Client: The target is an OmpA family protein from Sphingopyxis: MLESEGFVETGPAWELTISERLLFPVDESALKPDQQERIARLARNLLSVDTLTARVEGHTDSTGTSAYNQALSQARAHAVATPMQANGMRFNPEQIVGRGEAFPLSSNDTAEGRQDNRRVVVIVAPE

The starting minibinder is: MNIYEELPEILLVAYLKIYKLLRKIRDEVEKTSPELAKKADEAMKNLVKAAKAIHKELQKKAKQ

Consultant: Every structure and binding outcome here is a computed prediction, not a measurement.

Client: The first round makes E5W, E9R and K17W in the binder. E5 touches the target's L22 and R38, E9 lies against its L16 and L42 and forms a salt bridge with R38, and K17 rests on its V49. Does predicted binding go up, down or stay flat?

Consultant: Down, so the start remains the reference. W5 reaches the target's L16, I18 and R38, and W17 stays on V49. R9 loses the salt bridge and sits near the target's positive R41. Repulsion is plausible, though the edits aren't separated.

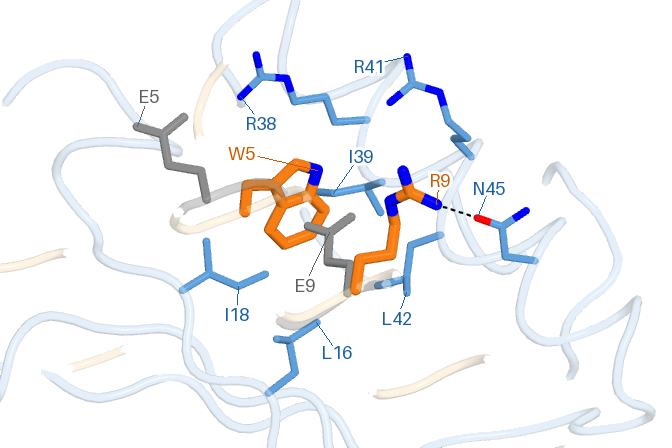
E9R and E5W near the target's R38 and R41, with old side chains gray, new ones orange and target residues blue. Only one of the repeated predictions is pictured each time, with dashes for its possible hydrogen bonds; the description keeps to bonds found in a majority of the models.

Client: Binder Y15 packs against the target's W14 and hydrogen-bonds to its P12 backbone. Is Y15W worth pursuing?

Consultant: No, it is predicted to bind worse. W15 keeps the W14 contact but loses the hydrogen bond, probably because tryptophan lacks tyrosine's hydroxyl.

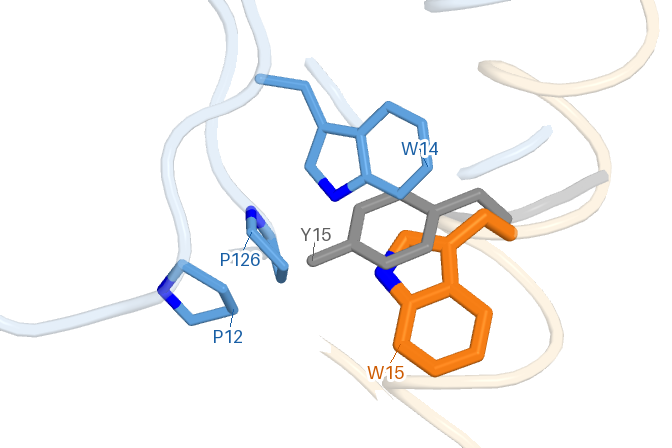
Y15W beside the target's P12 and W14.

Client: Binder L12 nestles among the target's W14, L16, L46 and V124. Is L12I tighter, looser or the same?

Consultant: About the same in the model. I12 retains only W14 and L16, but the binder's own L16 gains the target's T51 and A125, which may compensate.

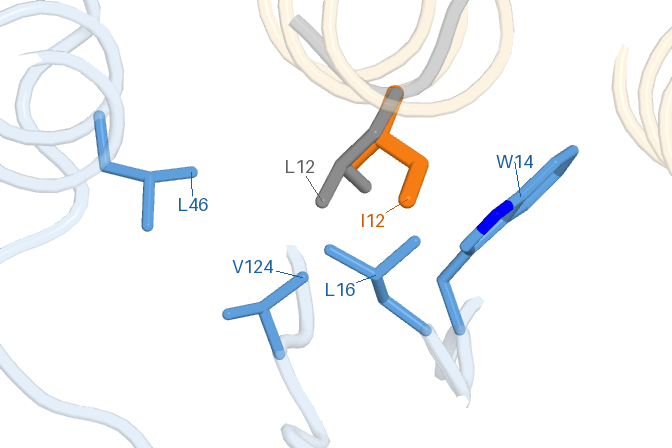
L12I among the target's W14, L16, L46 and V124.

Client: E9L, L12N and R23Y change that salt bridge, that hydrophobic contact and a hydrogen bond to the target's E127 backbone. Do they improve binding?

Consultant: No, predicted binding is far worse, and no reliable bound arrangement emerges. Removing the acid while putting a polar amide into a greasy patch could explain it.

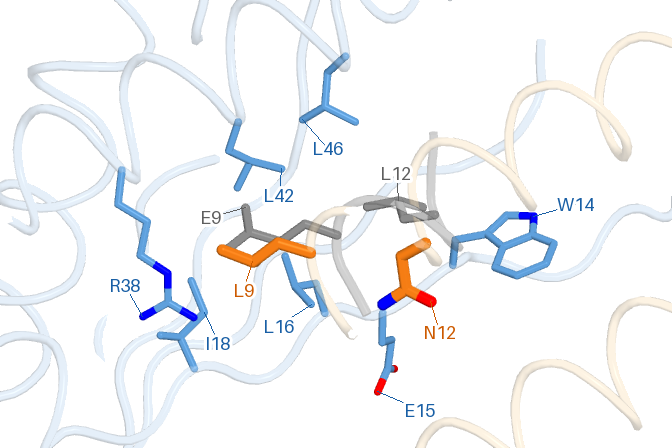
E9L and L12N near the target's W14, L16, R38 and L42.

Client: Binder Y19 lies against the target's P12 and P126. Up, down or flat for Y19M?

Consultant: Down, by prediction. M19 holds only P126, and binder K20 loses its hydrogen bonds to the target's V49, D50 and T51, despite gaining a salt bridge with D50. The broad ring may span the prolines better.

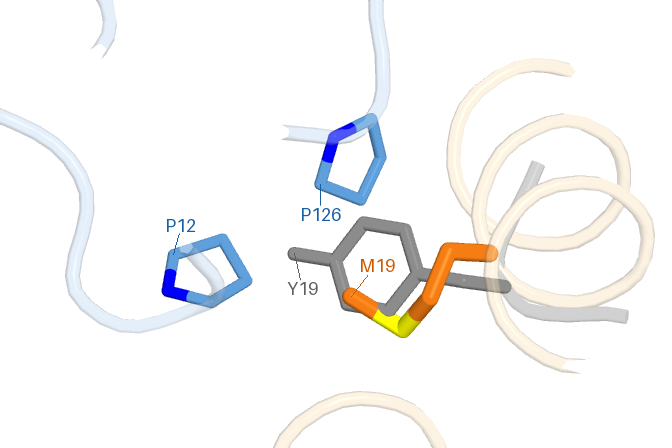
Y19M with the target's P12 and P126.

Client: Binder K52 touches the target's W14 and hydrogen-bonds to its G11 and A13 backbone. Is K52S worth pursuing?

Consultant: Not for binding, which is predicted to be essentially unchanged. S52 meets the target's P12, and the binder shifts, bringing its L16 and Y19 onto W14. That rearrangement may offset the lost bonds.

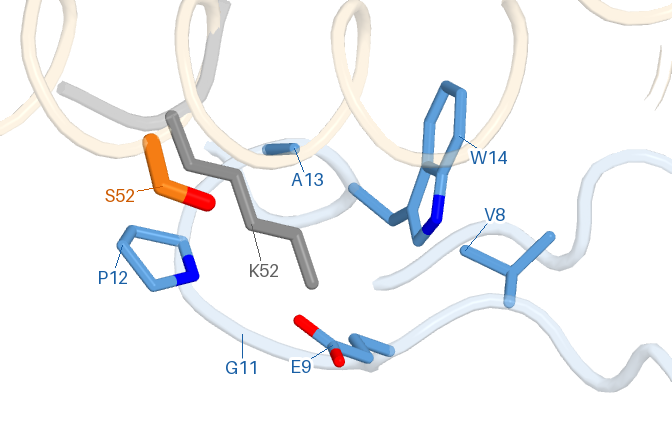
K52S beside the target's G11 through W14.

Client: And your verdict on K52N, replacing the same contacts?

Consultant: Looser, the model says. N52 only grazes the target's A13 and W14, binder L11 and H55 leave W14, and Y15 loses its hydrogen bond. Since serine is tolerated, losing lysine's bonds can't be the whole explanation.

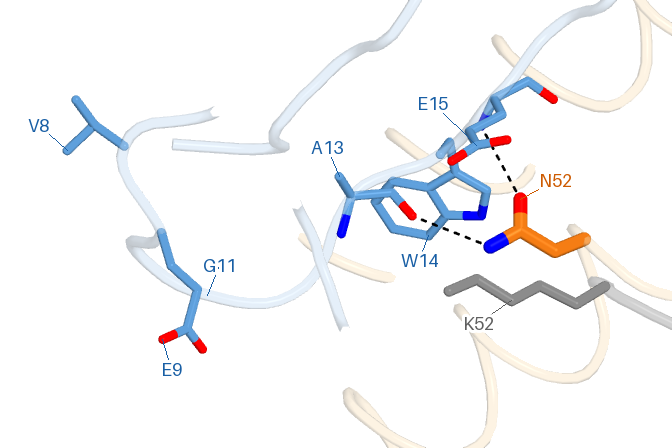
K52N near the target's A13 and W14.

Client: Binder L12 sits in its hydrophobic patch, while H55 touches the target's W14 and bonds to its E15 backbone. Do L12M and H55W improve binding?

Consultant: No, they make predicted binding worse. M12 trades the target's L46 for L42. W55 covers the target's W14, E15 and L16 without the hydrogen bond, and binder K52 comes off W14. The larger ring may crowd this spot.

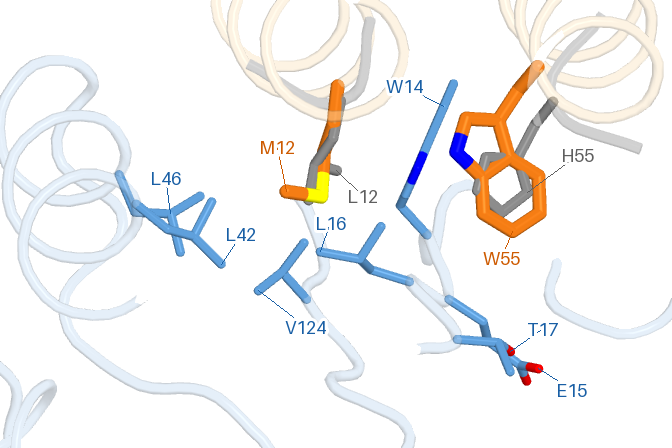
L12M and H55W around the target's W14, E15 and L16.

Client: Next come E9D, K20E and K52N. E9 pairs with the target's R38, K20 bonds to its V49, D50 and T51 and touches P126, and K52 grips its G11 and A13 backbone. Up, down or flat?

Consultant: The prediction is down. D9 keeps the salt bridge and N52 finds backbone partners, but E20 loses lysine's bonds and faces the target's negative D50. That repulsion may add to the cost K52N shows alone.

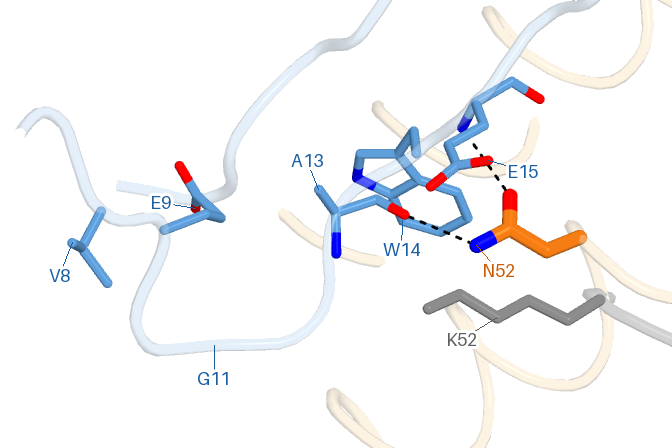
K52N with the target's A13, W14 and E15.

Client: Binder E5 touches the target's L22 and R38, and L11 and A51 both meet its W14. Are E5R, L11M and A51V worth pursuing?

Consultant: No, together they are expected to bind worse. M11 and V51 still meet W14, though binder K52 no longer does. R5 approaches the target's R21, so like charges may be responsible.

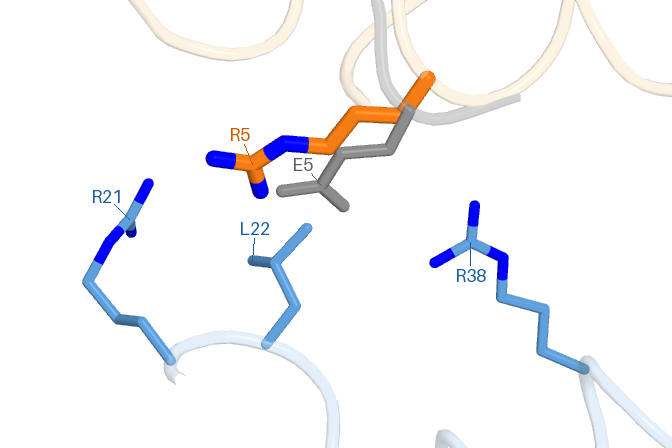
E5R near the target's R21, L22 and R38.

Client: Binder E9 contacts the target's L16, R38 and L42, whereas K31 has no lasting contact. What is the verdict on E9D with K31G?

Consultant: Tighter in the prediction, and this becomes the reference. D9 keeps the R38 salt bridge and L42 contact but gives up the target's L16. G31 makes no lasting contact either. The contacts don't explain the gain, and neither edit can take sole credit.

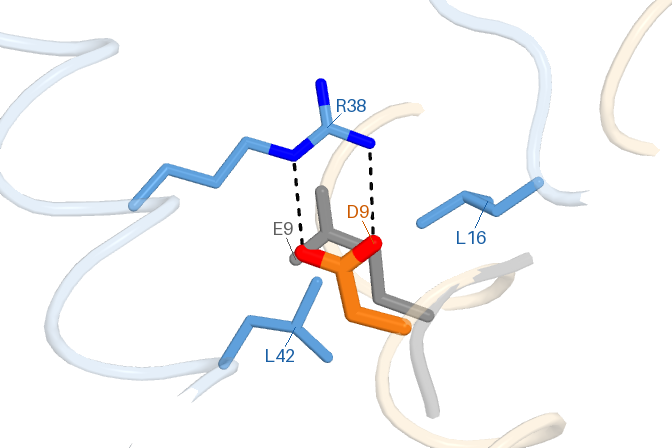
E9D beside the target's L16, R38 and L42.

Client: Binder K20 bonds to the target's V49, D50 and T51, V48 skims its T10 through P12, and K52 holds its G11, A13 and W14. Do K20R, V48Q and K52L improve binding?

Consultant: No, modelled binding worsens. R20 keeps the V49 and T51 bonds but loses the one to D50. Q48 bonds to the G11 backbone, while L52 forms no hydrogen bonds and hardly reaches W14. The losses may outweigh the gain.

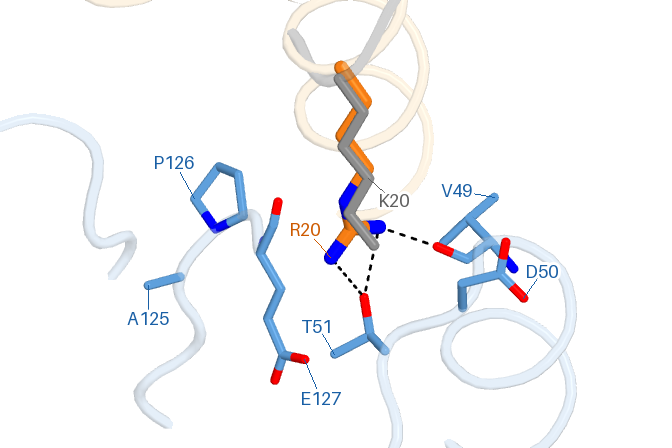
K20R near the target's V49, D50, T51 and P126.

Client: Binder D9 pairs with the target's R38, L12 packs against its W14, L16 and L46, and R23 touches its E127 and bonds to the P126 backbone. Up, down or flat for D9E, L12P and R23M?

Consultant: Sharply down in the prediction, with no trustworthy placement on the target. Proline is the likely cause, since it disrupts helices and here sits in the middle of the binding face.

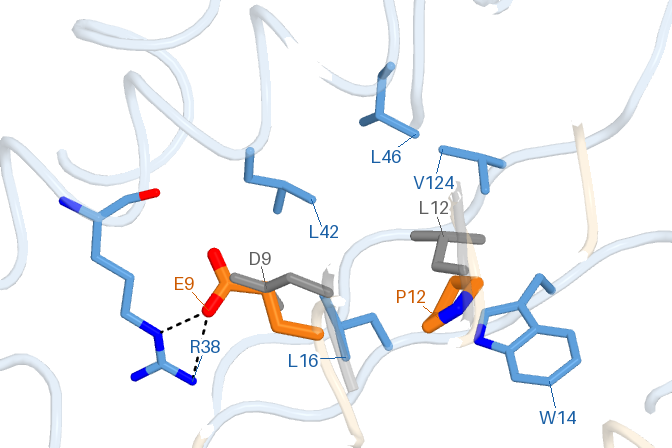
L12P and D9E near the target's W14, L16, R38 and L42.

Client: Is R23M alone worth pursuing, at that contact with the target's P126 and E127?

Consultant: Yes, it is predicted to bind better and becomes the reference. M23 rests against E127 without the hydrogen bond, and binder K63 gains a salt bridge with the target's E112. Nonpolar packing seems sufficient here, though the reason for the gain is unclear. It also makes R23M an unlikely culprit in the previous round.

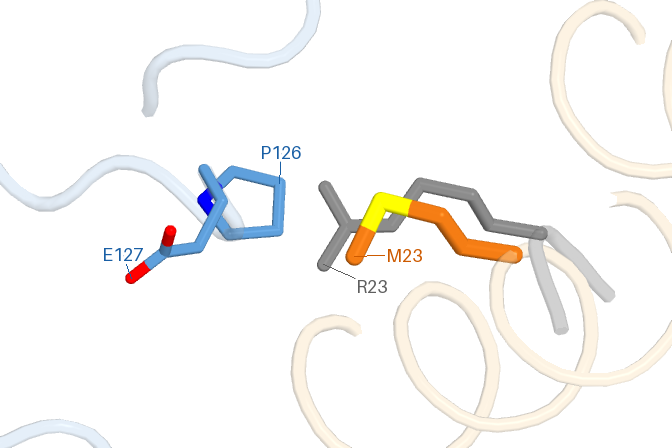
R23M beside the target's P126 and E127.

Client: With D9 on the target's R38 and L42, and L12 in its hydrophobic patch, are D9E and L12M tighter, looser or the same?

Consultant: Much the same, as modelled, so the reference stands. E9 touches the target's L16 and L42 without the salt bridge, and M12 keeps its W14, L16 and V124. Packing may compensate, so that bridge doesn't look indispensable.

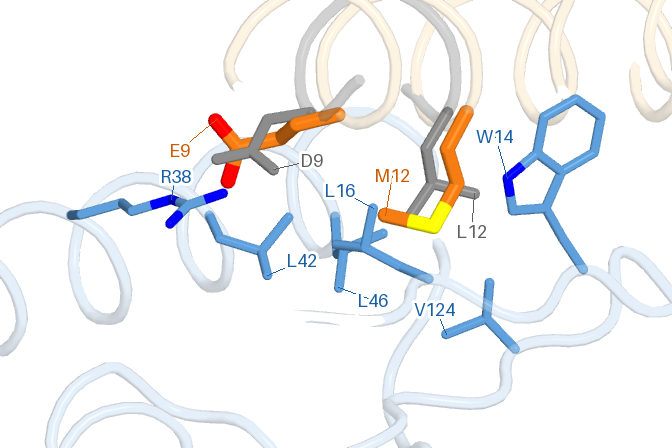
L12M and D9E among the target's W14, L16, R38 and L42.

Client: Y15 still touches the target's W14 and bonds to its P12 backbone. Does Y15W improve binding in this reference?

Consultant: No, predicted binding is worse again. W15 packs against both residues but lacks the hydrogen bond, and binder L16 leaves the target's V49. The repeat supports a role for the hydroxyl.

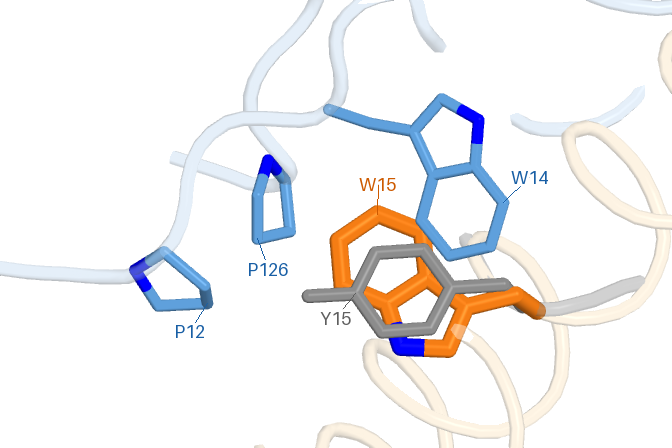
Y15W with the target's P12, W14 and P126.

Client: Binder L11 and A51 touch the target's W14, and V48 touches its P12. Up, down or flat for L11Q, V48T and A51M?

Consultant: Up, by prediction, making this the reference. M51 packs against W14, while Q11 and T48 only brush the target. Binder E6 gains contact with the target's R38, and Y19 with its E127. Methionine may cover W14 better than alanine, with polar residues suiting the rim, but no edit is isolated.

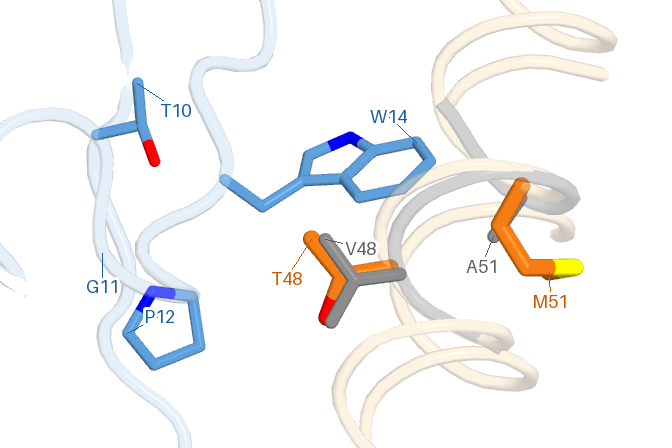
V48T and A51M near the target's G11, P12 and W14.

Client: Binder E6 lies against the target's R38 and pairs with its R41, and V13 packs against its N45 and V49. Are E6L and V13E worth pursuing?

Consultant: No, they are predicted to bind far worse, and the model finds no dependable complex. Losing a salt bridge and pressing a charge against V49 could both contribute.

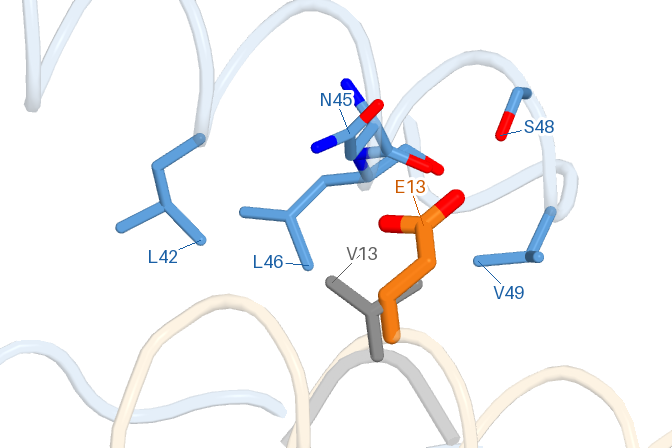
V13E laid onto the reference's pose, near the target's N45 and V49.

Client: Binder P8 grazes the target's L16, L12 fills its hydrophobic patch, and K52 touches its W14 and bonds to its A13 backbone. What is the verdict on P8Q, L12F and K52N?

Consultant: Much looser, the model predicts. Q8 packs against the target's L16, and F12 keeps leucine's partners and adds E15. However, N52 loses the hydrogen bond, and binder E5 and E6 lose contacts with the target's R38. The bulky ring may displace the helix, and K52N is already unfavorable alone.

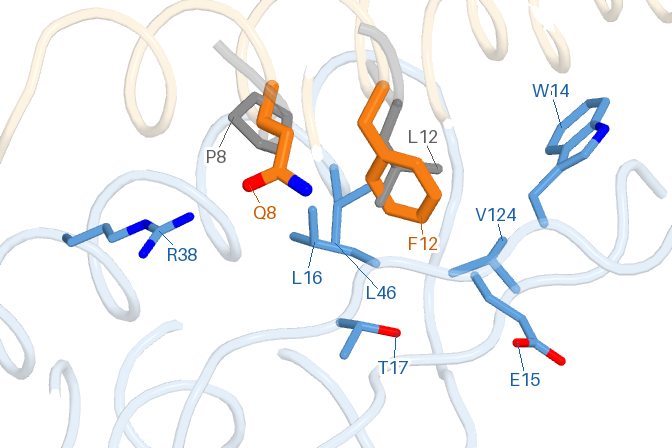
L12F and P8Q near the target's W14, E15 and L16.

Client: Which design comes out best overall?

Consultant: The one carrying E9D, L11Q, R23M, K31G, V48T and A51M. It has a confidently modelled interface and is predicted to bind far better than the start: MNIYEELPDIQLVAYLKIYKLLMKIRDEVEGTSPELAKKADEAMKNLTKAMKAIHKELQKKAKQ

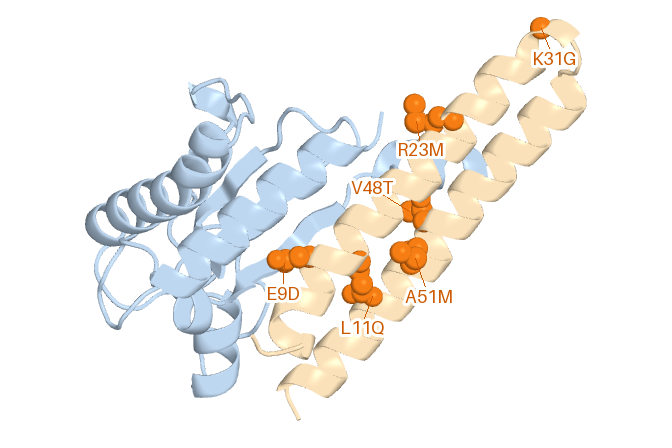
The final complex, with the target pale blue, the binder pale orange and the changed side chains as orange spheres.

Client: What does this target want from a binder?

Consultant: The predictions favor a hydrophobic center on the first helix. Binder position 12 suits a medium nonpolar side chain against the target's W14, L16, L46 and V124, with leucine retained and isoleucine or methionine tolerated. Binder V13 and L16 cover the target's V49. Tyrosine is preferred at 15, for the target's P12 backbone, and at 19, across its P12 and P126. From the second helix, M51, K52 and H55 surround W14.

At the edges, they favor acids at binder 6 and 9, facing the target's R41 and R38, lysine at 20 near its V49 and P126, and methionine at 23 against its E127.

They disfavor Y15W, Y19M and K52N individually. On the weaker evidence of combined edits, they also argue against arginine at binder 5 or 9, glutamate at 13 or 20, and proline, asparagine or phenylalanine at 12.